Designing a minibinder against a DUF3450 domain-containing protein

The target is a DUF3450 domain-containing protein from Ignavibacteriota, possibly just one domain of it. The site runs along a helical stretch rich in leucine and lysine, and continues onto a neighbouring patch of helix and loop.

Target sequence: MVKKTILLLFAACILFAQEETKMSLQRYHTLVDSLTLEKDNLIELKKLLKSEIDSLKQLKSELSDKLKSARKTKLIKTYGKEIGNRIYNGQVWKGMTEKMLEESWGRPDKIKQNKEKWGLFRQWYYGKITYFFRDGILTDWEEKK

Starting binder, 63 residues: QALSFLFSSETQDQLREIARLRREIAVLSVVYRALVNGNDDYPSGIRFVRRIDGDDDAYRRAR

In silico complex, binder last:
Amino acid sequence: MVKKTILLLFAACILFAQEETKMSLQRYHTLVDSLTLEKDNLIELKKLLKSEIDSLKQLKSELSDKLKSARKTKLIKTYGKEIGNRIYNGQVWKGMTEKMLEESWGRPDKIKQNKEKWGLFRQWYYGKITYFFRDGILTDWEEKK
Amino acid sequence: QALSFLFSSETQDQLREIARLRREIAVLSVVYRALVNGNDDYPSGIRFVRRIDGDDDAYRRAR
Repeated sequence: MVKKTILLLFAACILFAQEETKMSLQRYHTLVDSLTLEKDNLIELKKLLKSEIDSLKQLKSELSDKLKSARKTKLIKTYGKEIGNRIYNGQVWKGMTEKMLEESWGRPDKIKQNKEKWGLFRQWYYGKITYFFRDGILTDWEEKK
Repeated sequence: QALSFLFSSETQDQLREIARLRREIAVLSVVYRALVNGNDDYPSGIRFVRRIDGDDDAYRRAR
């Protein structure tokens, strides 16, 4: 009678320990499955971000080319083939007008003006470079340091 | 863990790149419309276009 009772208690302890182990292992596998799914979702997100970057680079390139082509066409129509191409290429030369320099280099950082009896003088500043105009005509330029 | 991945150095770099590209495209679009419509915004955008094209040395071409 005592030996049968002790054997039944020992068997119940073994079964209880085995059940606790199965529950702990089941929780481990559930956690691993959840983390694996999250990892796969995050890998897919990185692929989508890469695809978006590539699409935006392509769009930027196409828009840049469209802008360059339209600008060249407009400059040639306005100034003729020779001068229009020089402006398009960002060239600067003595004798160009203020409008031509603005078309070539864009808006300056600052403009200073001095009105004298012998002419209207303007200085256009582009960082380290200064362009000197007399009566709207480029006469010289200098680069600091 | 999803928040940790989203804030990783690589993911943050990708998000910054997307934002940069969208900003550059927006400015290019404004400059293009200004050119076509002949408005005052066009001259302000020419220097930006050259910077993004890597043509910062344009001032040396006419010399």

All structures and binding effects described here come from computation rather than experiment. The binder's first helix follows the target's helical stretch, while its second and third reach the neighbouring patch. Each round mutates the parent, meaning the best binder so far.

1. What does Leu35→Phe + Tyr59→Phe do to binding? Prediction: It weakens binding. On the first helix, Phe35 keeps leucine's neighbours but loses a backbone hydrogen bond to target Lys74. On the third, Phe59, lacking tyrosine's hydroxyl, moves from target Ile129 to Gly90 and Trp105. The bulkier ring may fit position 35 poorly, although neither mutation is tested alone.

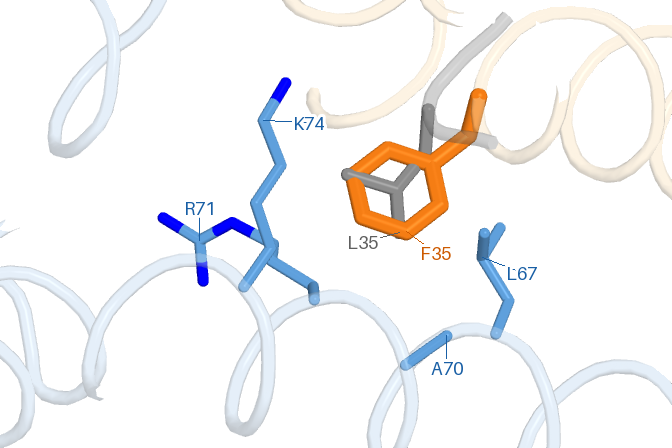
Leu35→Phe, with the old side chain gray, the new one orange, and target Leu67, Ala70, Arg71 and Lys74 blue. Throughout, dashed lines are the polar contacts of just the one model drawn; a bond that most other predictions lack is treated as absent in the text.

2. How does Arg20→Glu + Ile46→Arg alter recognition of the target? Prediction: Recognition worsens. Glu20 removes a positive charge near target Lys60 but finds no lasting partner. On the second helix, Ile46 lay against target Glu103 and Gly106. Arginine forms a salt bridge with Glu103 but approaches target Arg71, so repulsion may contribute to the loss.

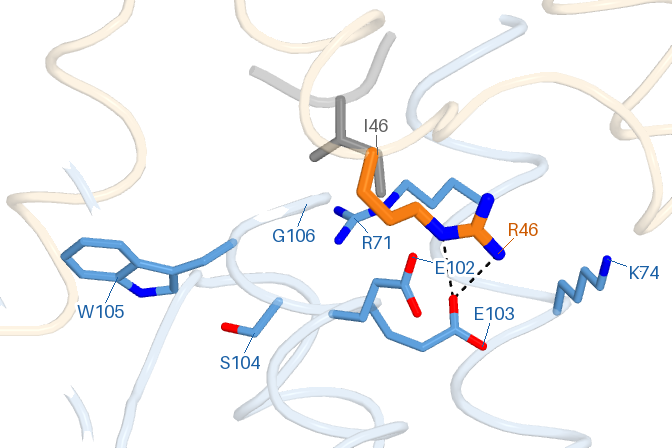
Ile46→Arg near target Arg71, Glu103 and Gly106.

3. Is Ile18→Val + Asp40→Gln a gain-of-binding variant? Prediction: No, it loses binding by a large margin. The shorter Val18 keeps target Glu52 and Ile53 but loses Leu49 and Leu56. In the binder's loop, Gln40 gives up a backbone hydrogen bond to target Arg107 and only grazes Lys74. The binder also shifts position, making the cause hard to assign.

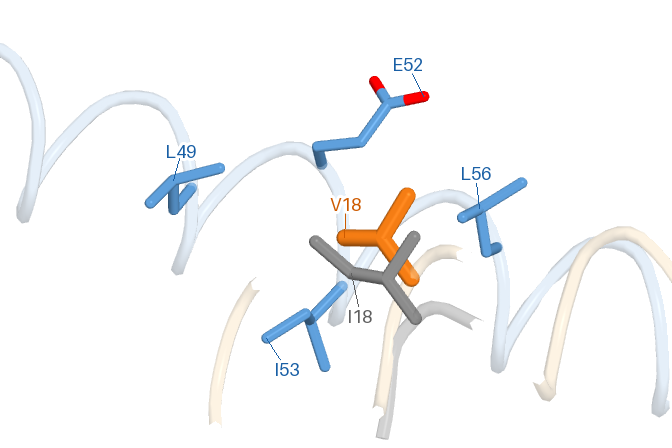
Ile18→Val beside target Leu49, Glu52, Ile53 and Leu56.

4. Is Glu24→Arg + Tyr32→Leu an improvement or a regression in binding? Prediction: A regression from the parent. Glu24 formed a salt bridge with target Lys60, whereas arginine merely rests against it. Leu32 retains tyrosine's contacts with target Lys66 and Leu67. The lost charge pair is a plausible cause, though the missing ring could also matter.

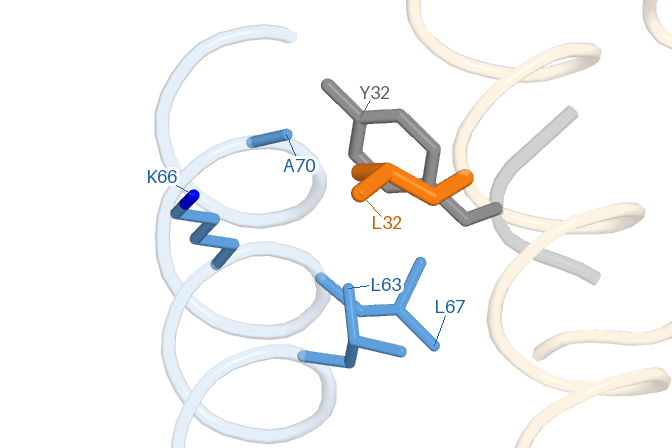
Tyr32→Leu with target Leu63, Lys66, Leu67 and Ala70.

5. What is the effect of Arg22→Tyr + Ser44→Tyr? Prediction: Neutral; binding is unaltered. Tyr22 replaces a salt bridge to target Glu52 with a hydrogen bond and still touches Leu56. Tyr44 leans on target Arg107, which serine scarcely reached. These exchanges may offset each other.

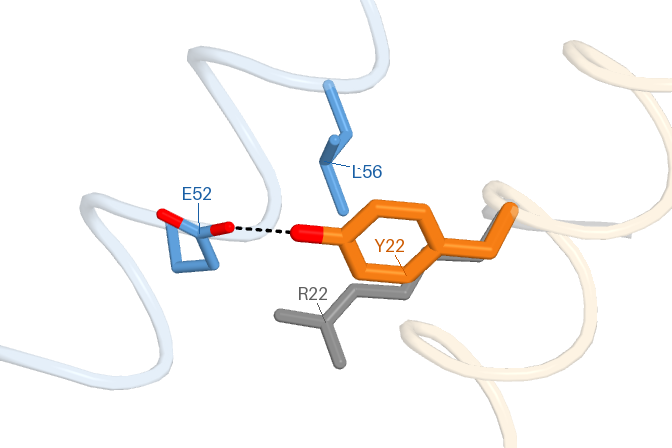
Arg22→Tyr beside target Glu52 and Leu56.

6. What does Asp40→Pro + Asp53→Leu do to binding? Prediction: It strengthens binding. Pro40 loses the backbone hydrogen bond to target Arg107. Leu53 trades a hydrogen bond to target Ser64 and a salt bridge with Lys68 for simple packing against Ser64. Meanwhile, binder Tyr42 gains contact with target Lys74 and Glu103. Proline may stiffen the loop, and leucine may be easier to bury than aspartate, but their contributions cannot be separated. Both mutations enter the new parent.

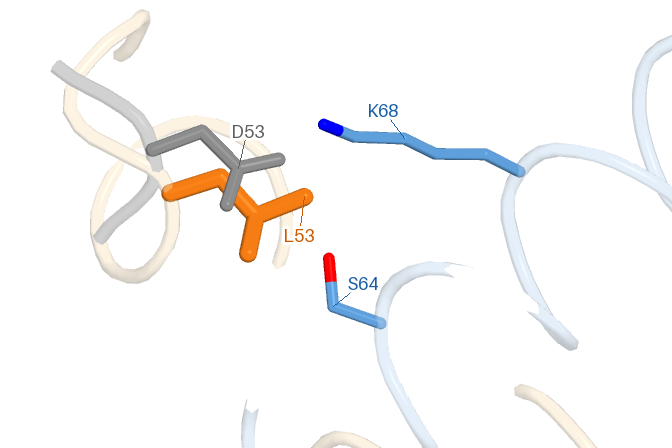
Asp53→Leu near target Ser64 and Lys68.

7. How does Gln14→Glu + Ile46→Leu alter recognition? Prediction: Recognition is unchanged. Glutamate lacks glutamine's amide donor, and position 14 loses its hydrogen bond to the backbone of target Lys46, along with contact to Leu49. Leu46 keeps target Gly106 but leaves Arg71. A new contact between binder Arg50 and target Trp105 may compensate. The parent stays.

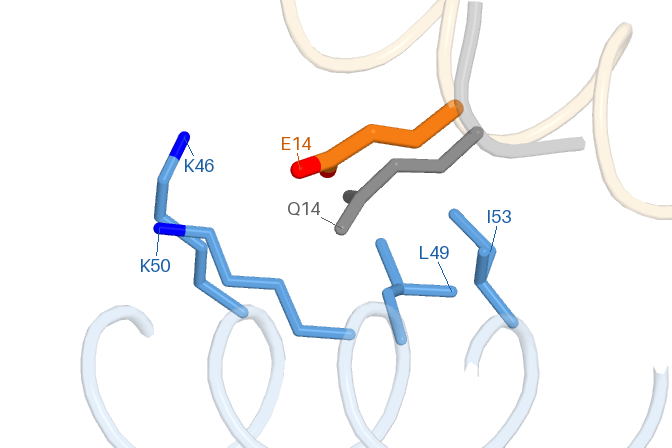
Gln14→Glu with target Lys46, Leu49, Lys50 and Ile53.

8. Should Glu17→Arg + Ile18→Val count as a gain in binding? Prediction: No, binding is neutral. Arg17 still touches target Ile53 but brings positive charge near Lys57. Val18 loses target Leu49, this time keeping Leu56. Valine is tolerated here, suggesting that it does not by itself explain round 3.

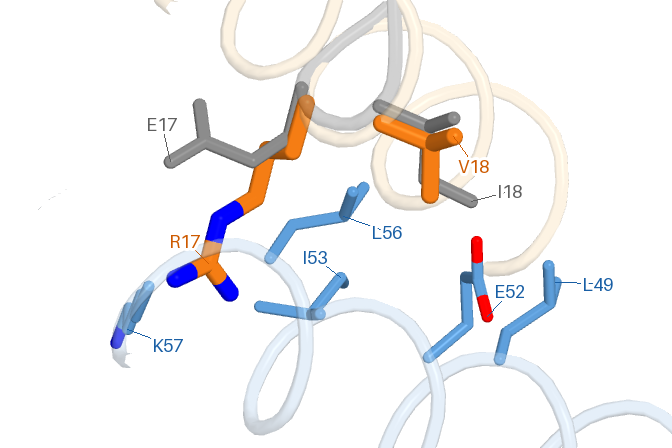
Glu17→Arg + Ile18→Val near target Leu49, Ile53, Leu56 and Lys57.

9. Does Asp13→Glu + Pro43→Leu bind better or worse than the parent? Prediction: Neither; it performs on par. Neither acid at position 13 holds a target contact. Leu43 keeps proline's contacts with target Glu102 and Glu103, and adds packing and a backbone hydrogen bond with Arg107. The contacts do not explain why this brings no benefit.

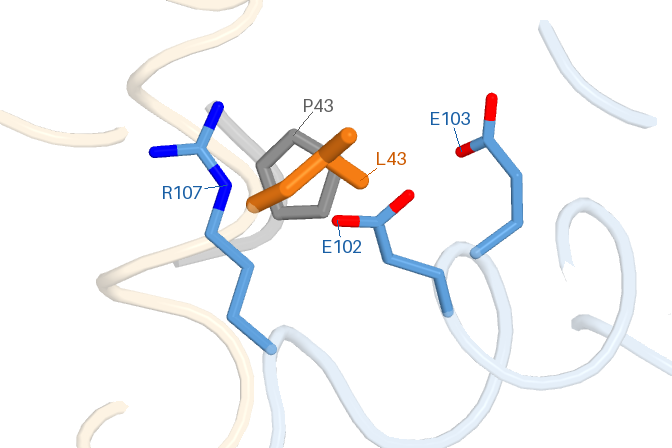
Pro43→Leu beside target Glu102, Glu103 and Arg107.

10. How would you characterise the effect of Phe7→Leu + Leu35→Ile? Prediction: Neutral; binding is unaltered. The smaller Leu7 keeps target Leu42 but loses Ile43. Ile35 retains target Ala70, Arg71 and Lys74 and adds Leu67. Both mutations preserve hydrophobic character, which probably helps them fit.

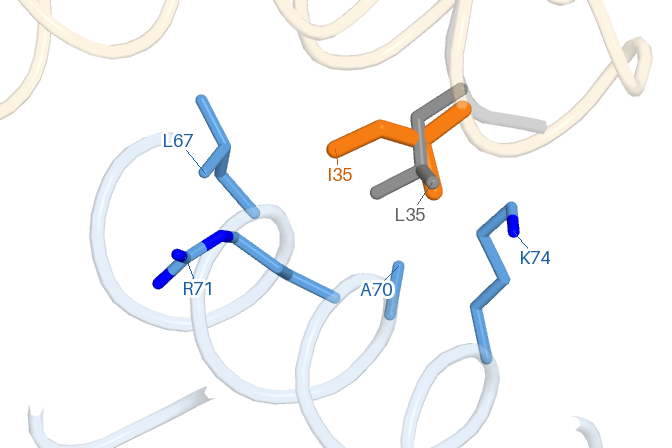
Leu35→Ile among target Leu67, Ala70, Arg71 and Lys74.

11. What does Leu3→Phe + Arg63→Glu do to binding? Prediction: Nothing notable; binding holds steady. Phe3 loses leucine's contact with target Lys39, and binder position 63 has no persistent partner with either charge. These two positions, at opposite ends of the chain, appear to contribute little.

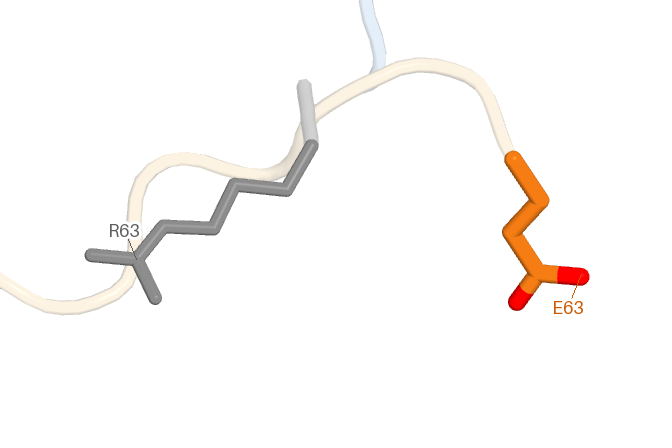
Arg63→Glu, with the old binder overlaid on the new pose and no target residue near enough to draw.

12. How does Ser29→Ala + Ser44→Asp change recognition? Prediction: Recognition stays much the same. Position 29 only brushes target Leu63, before and after. Asp44 turns a marginal contact with target Arg107 into a salt bridge, but sits near the negative Glu102. Attraction and repulsion may cancel.

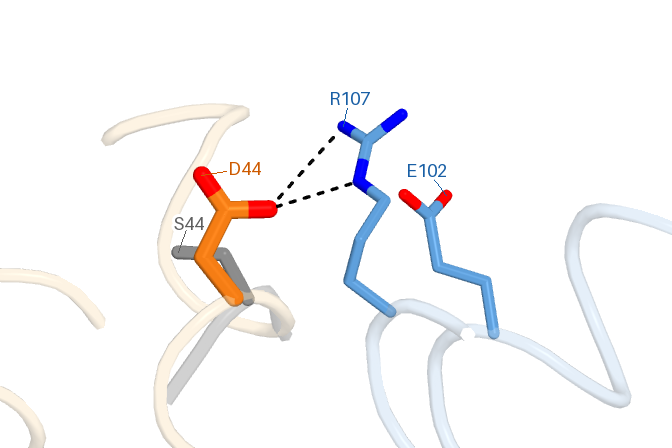
Ser44→Asp near target Glu102 and Arg107.

13. Is Ala58→Phe + Tyr59→Phe a gain-of-binding variant? Prediction: Yes, it gains binding. In the parent, both third-helix positions touch target Trp105. Phe58 now lies against target Arg71, whose flat, charged group can suit an aromatic ring, while Phe59 spreads across target Asn89, Gly90, Ser104 and Trp105. Binder Asp57 also gains a salt bridge and a backbone hydrogen bond with target Lys68. The helix seems better seated, but Phe59 also appeared in the weaker variant of round 1, so the credit stays with the pair. Both mutations enter the new parent.

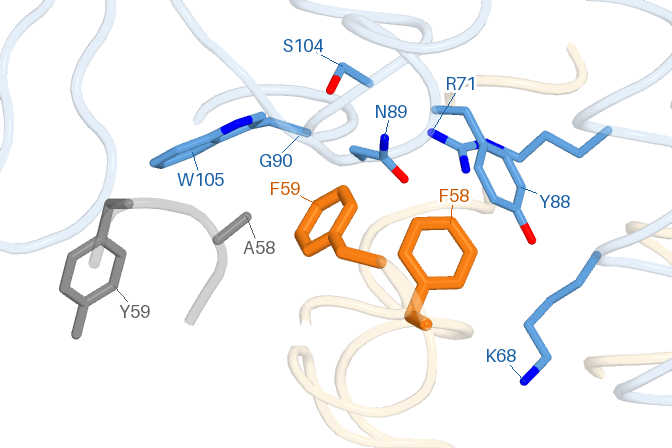
Ala58→Phe + Tyr59→Phe near target Lys68, Arg71, Asn89, Gly90, Ser104 and Trp105, with the old binder overlaid on the new pose.

14. Is Leu28→Ile + Ser29→Ala an improvement or a regression in binding? Prediction: Neither; it matches the parent. Ile28 covers target Leu63 and Leu67 as leucine did, and position 29 remains at the fringe of Leu63. This hydrophobic surface apparently accepts either branching pattern.

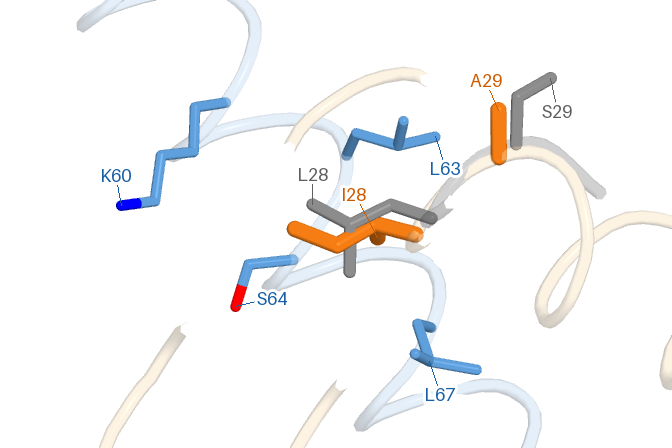
Leu28→Ile + Ser29→Ala with target Lys60, Leu63, Ser64 and Leu67.

15. What is the effect of Phe7→His + Glu17→Phe? Prediction: Neutral; binding is unaltered. The more polar His7 lets go of target Leu42. Phe17 keeps target Ile53 and reaches Lys57, which binder Leu21 no longer touches. Packing gained in one place may balance packing lost elsewhere.

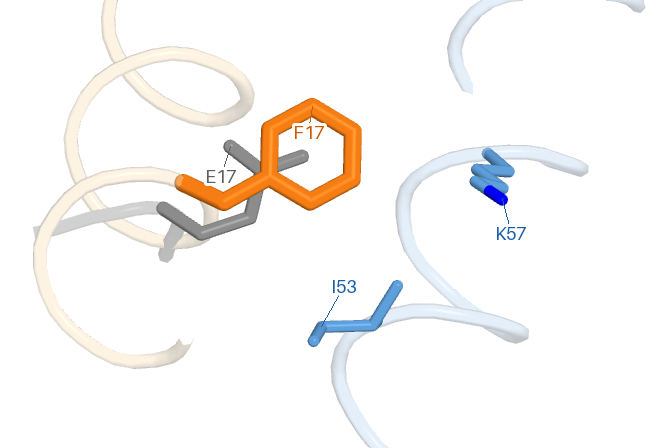
Glu17→Phe beside target Ile53 and Lys57.

16. What does Gln14→Trp + Leu35→Glu do to binding? Prediction: It weakens binding greatly. Trp14 spans target Lys46, Leu49, Lys50 and Ile53 but loses the hydrogen bond to the Lys46 backbone. Glu35 stays by target Arg71, leaves Lys74 and meets the nonpolar Leu67 and Ala70. Shielding a charge from water there may be costly, although the bulky tryptophan could share the blame.

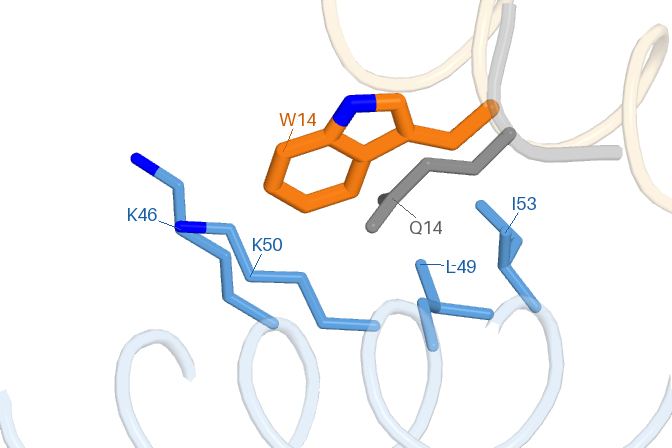
Gln14→Trp with target Lys46, Leu49, Lys50 and Ile53.

17. How does Glu24→Gln + Leu35→Glu alter recognition? Prediction: Recognition worsens sharply. Gln24 reduces the salt bridge with target Lys60 to a hydrogen bond. Glu35 forms a salt bridge with target Lys74 but gives up leucine's packing against Arg71 and Lys74. As in round 16, binder Tyr32 loses target Ala70, and binder Tyr42 loses packing with target Glu103. Glu35 is common to both large losses, suggesting that this spot prefers a nonpolar partner for the hydrocarbon stems of arginine and lysine.

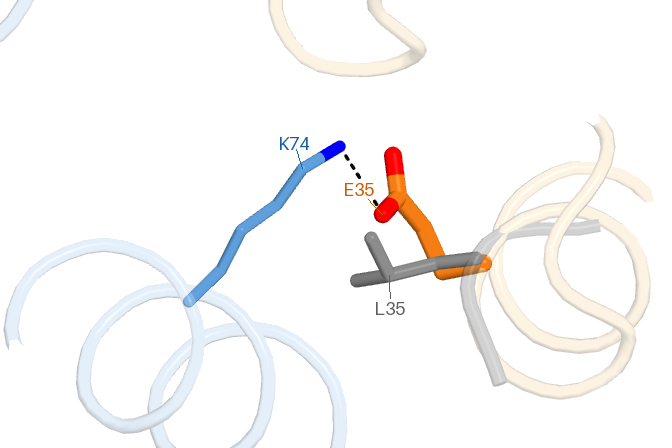
Leu35→Glu beside target Lys74, with the old binder overlaid on the new pose.

The best design comes from round 13 and carries Asp40→Pro + Asp53→Leu + Ala58→Phe + Tyr59→Phe. It is predicted to bind far better than the starting design, and its interface is modelled with confidence.

Final binder: QALSFLFSSETQDQLREIARLRREIAVLSVVYRALVNGNPDYPSGIRFVRRILGDDDFFRRAR

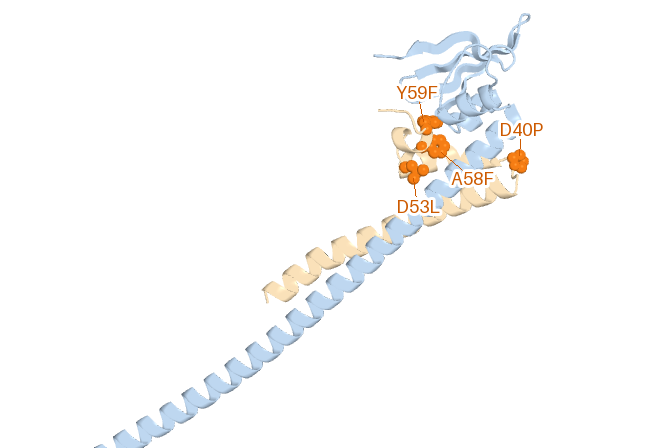
The final complex, with the target pale blue, the binder pale orange and side chains that differ from the start as orange spheres.

Against this target, the predictions favour a hydrophobic stripe on the binder's first helix. Ile18, Leu21, Ile25, Leu28, Val31 and Tyr32 cover the target from Ile53 to Ala70, and binder position 35 suits leucine or isoleucine. Alongside the stripe, binder Glu10, Arg22 and Glu24 pair with target Lys46, Glu52 and Lys60, respectively. Several of these binder positions are never mutated, so their roles rest on modelled contacts alone.

Beyond that helix, the predictions favour binder Pro40 together with Leu53, and Phe58 together with Phe59, whose rings meet target Arg71 and the patch around Trp105. They argue most strongly against glutamate at binder position 35. More tentatively, since the mutations come in pairs, they disfavour phenylalanine there, glutamine at 40, arginine at 46 and losing the acid at 24. An added salt bridge does not ensure better predicted binding, particularly when it displaces packing or brings like charges together.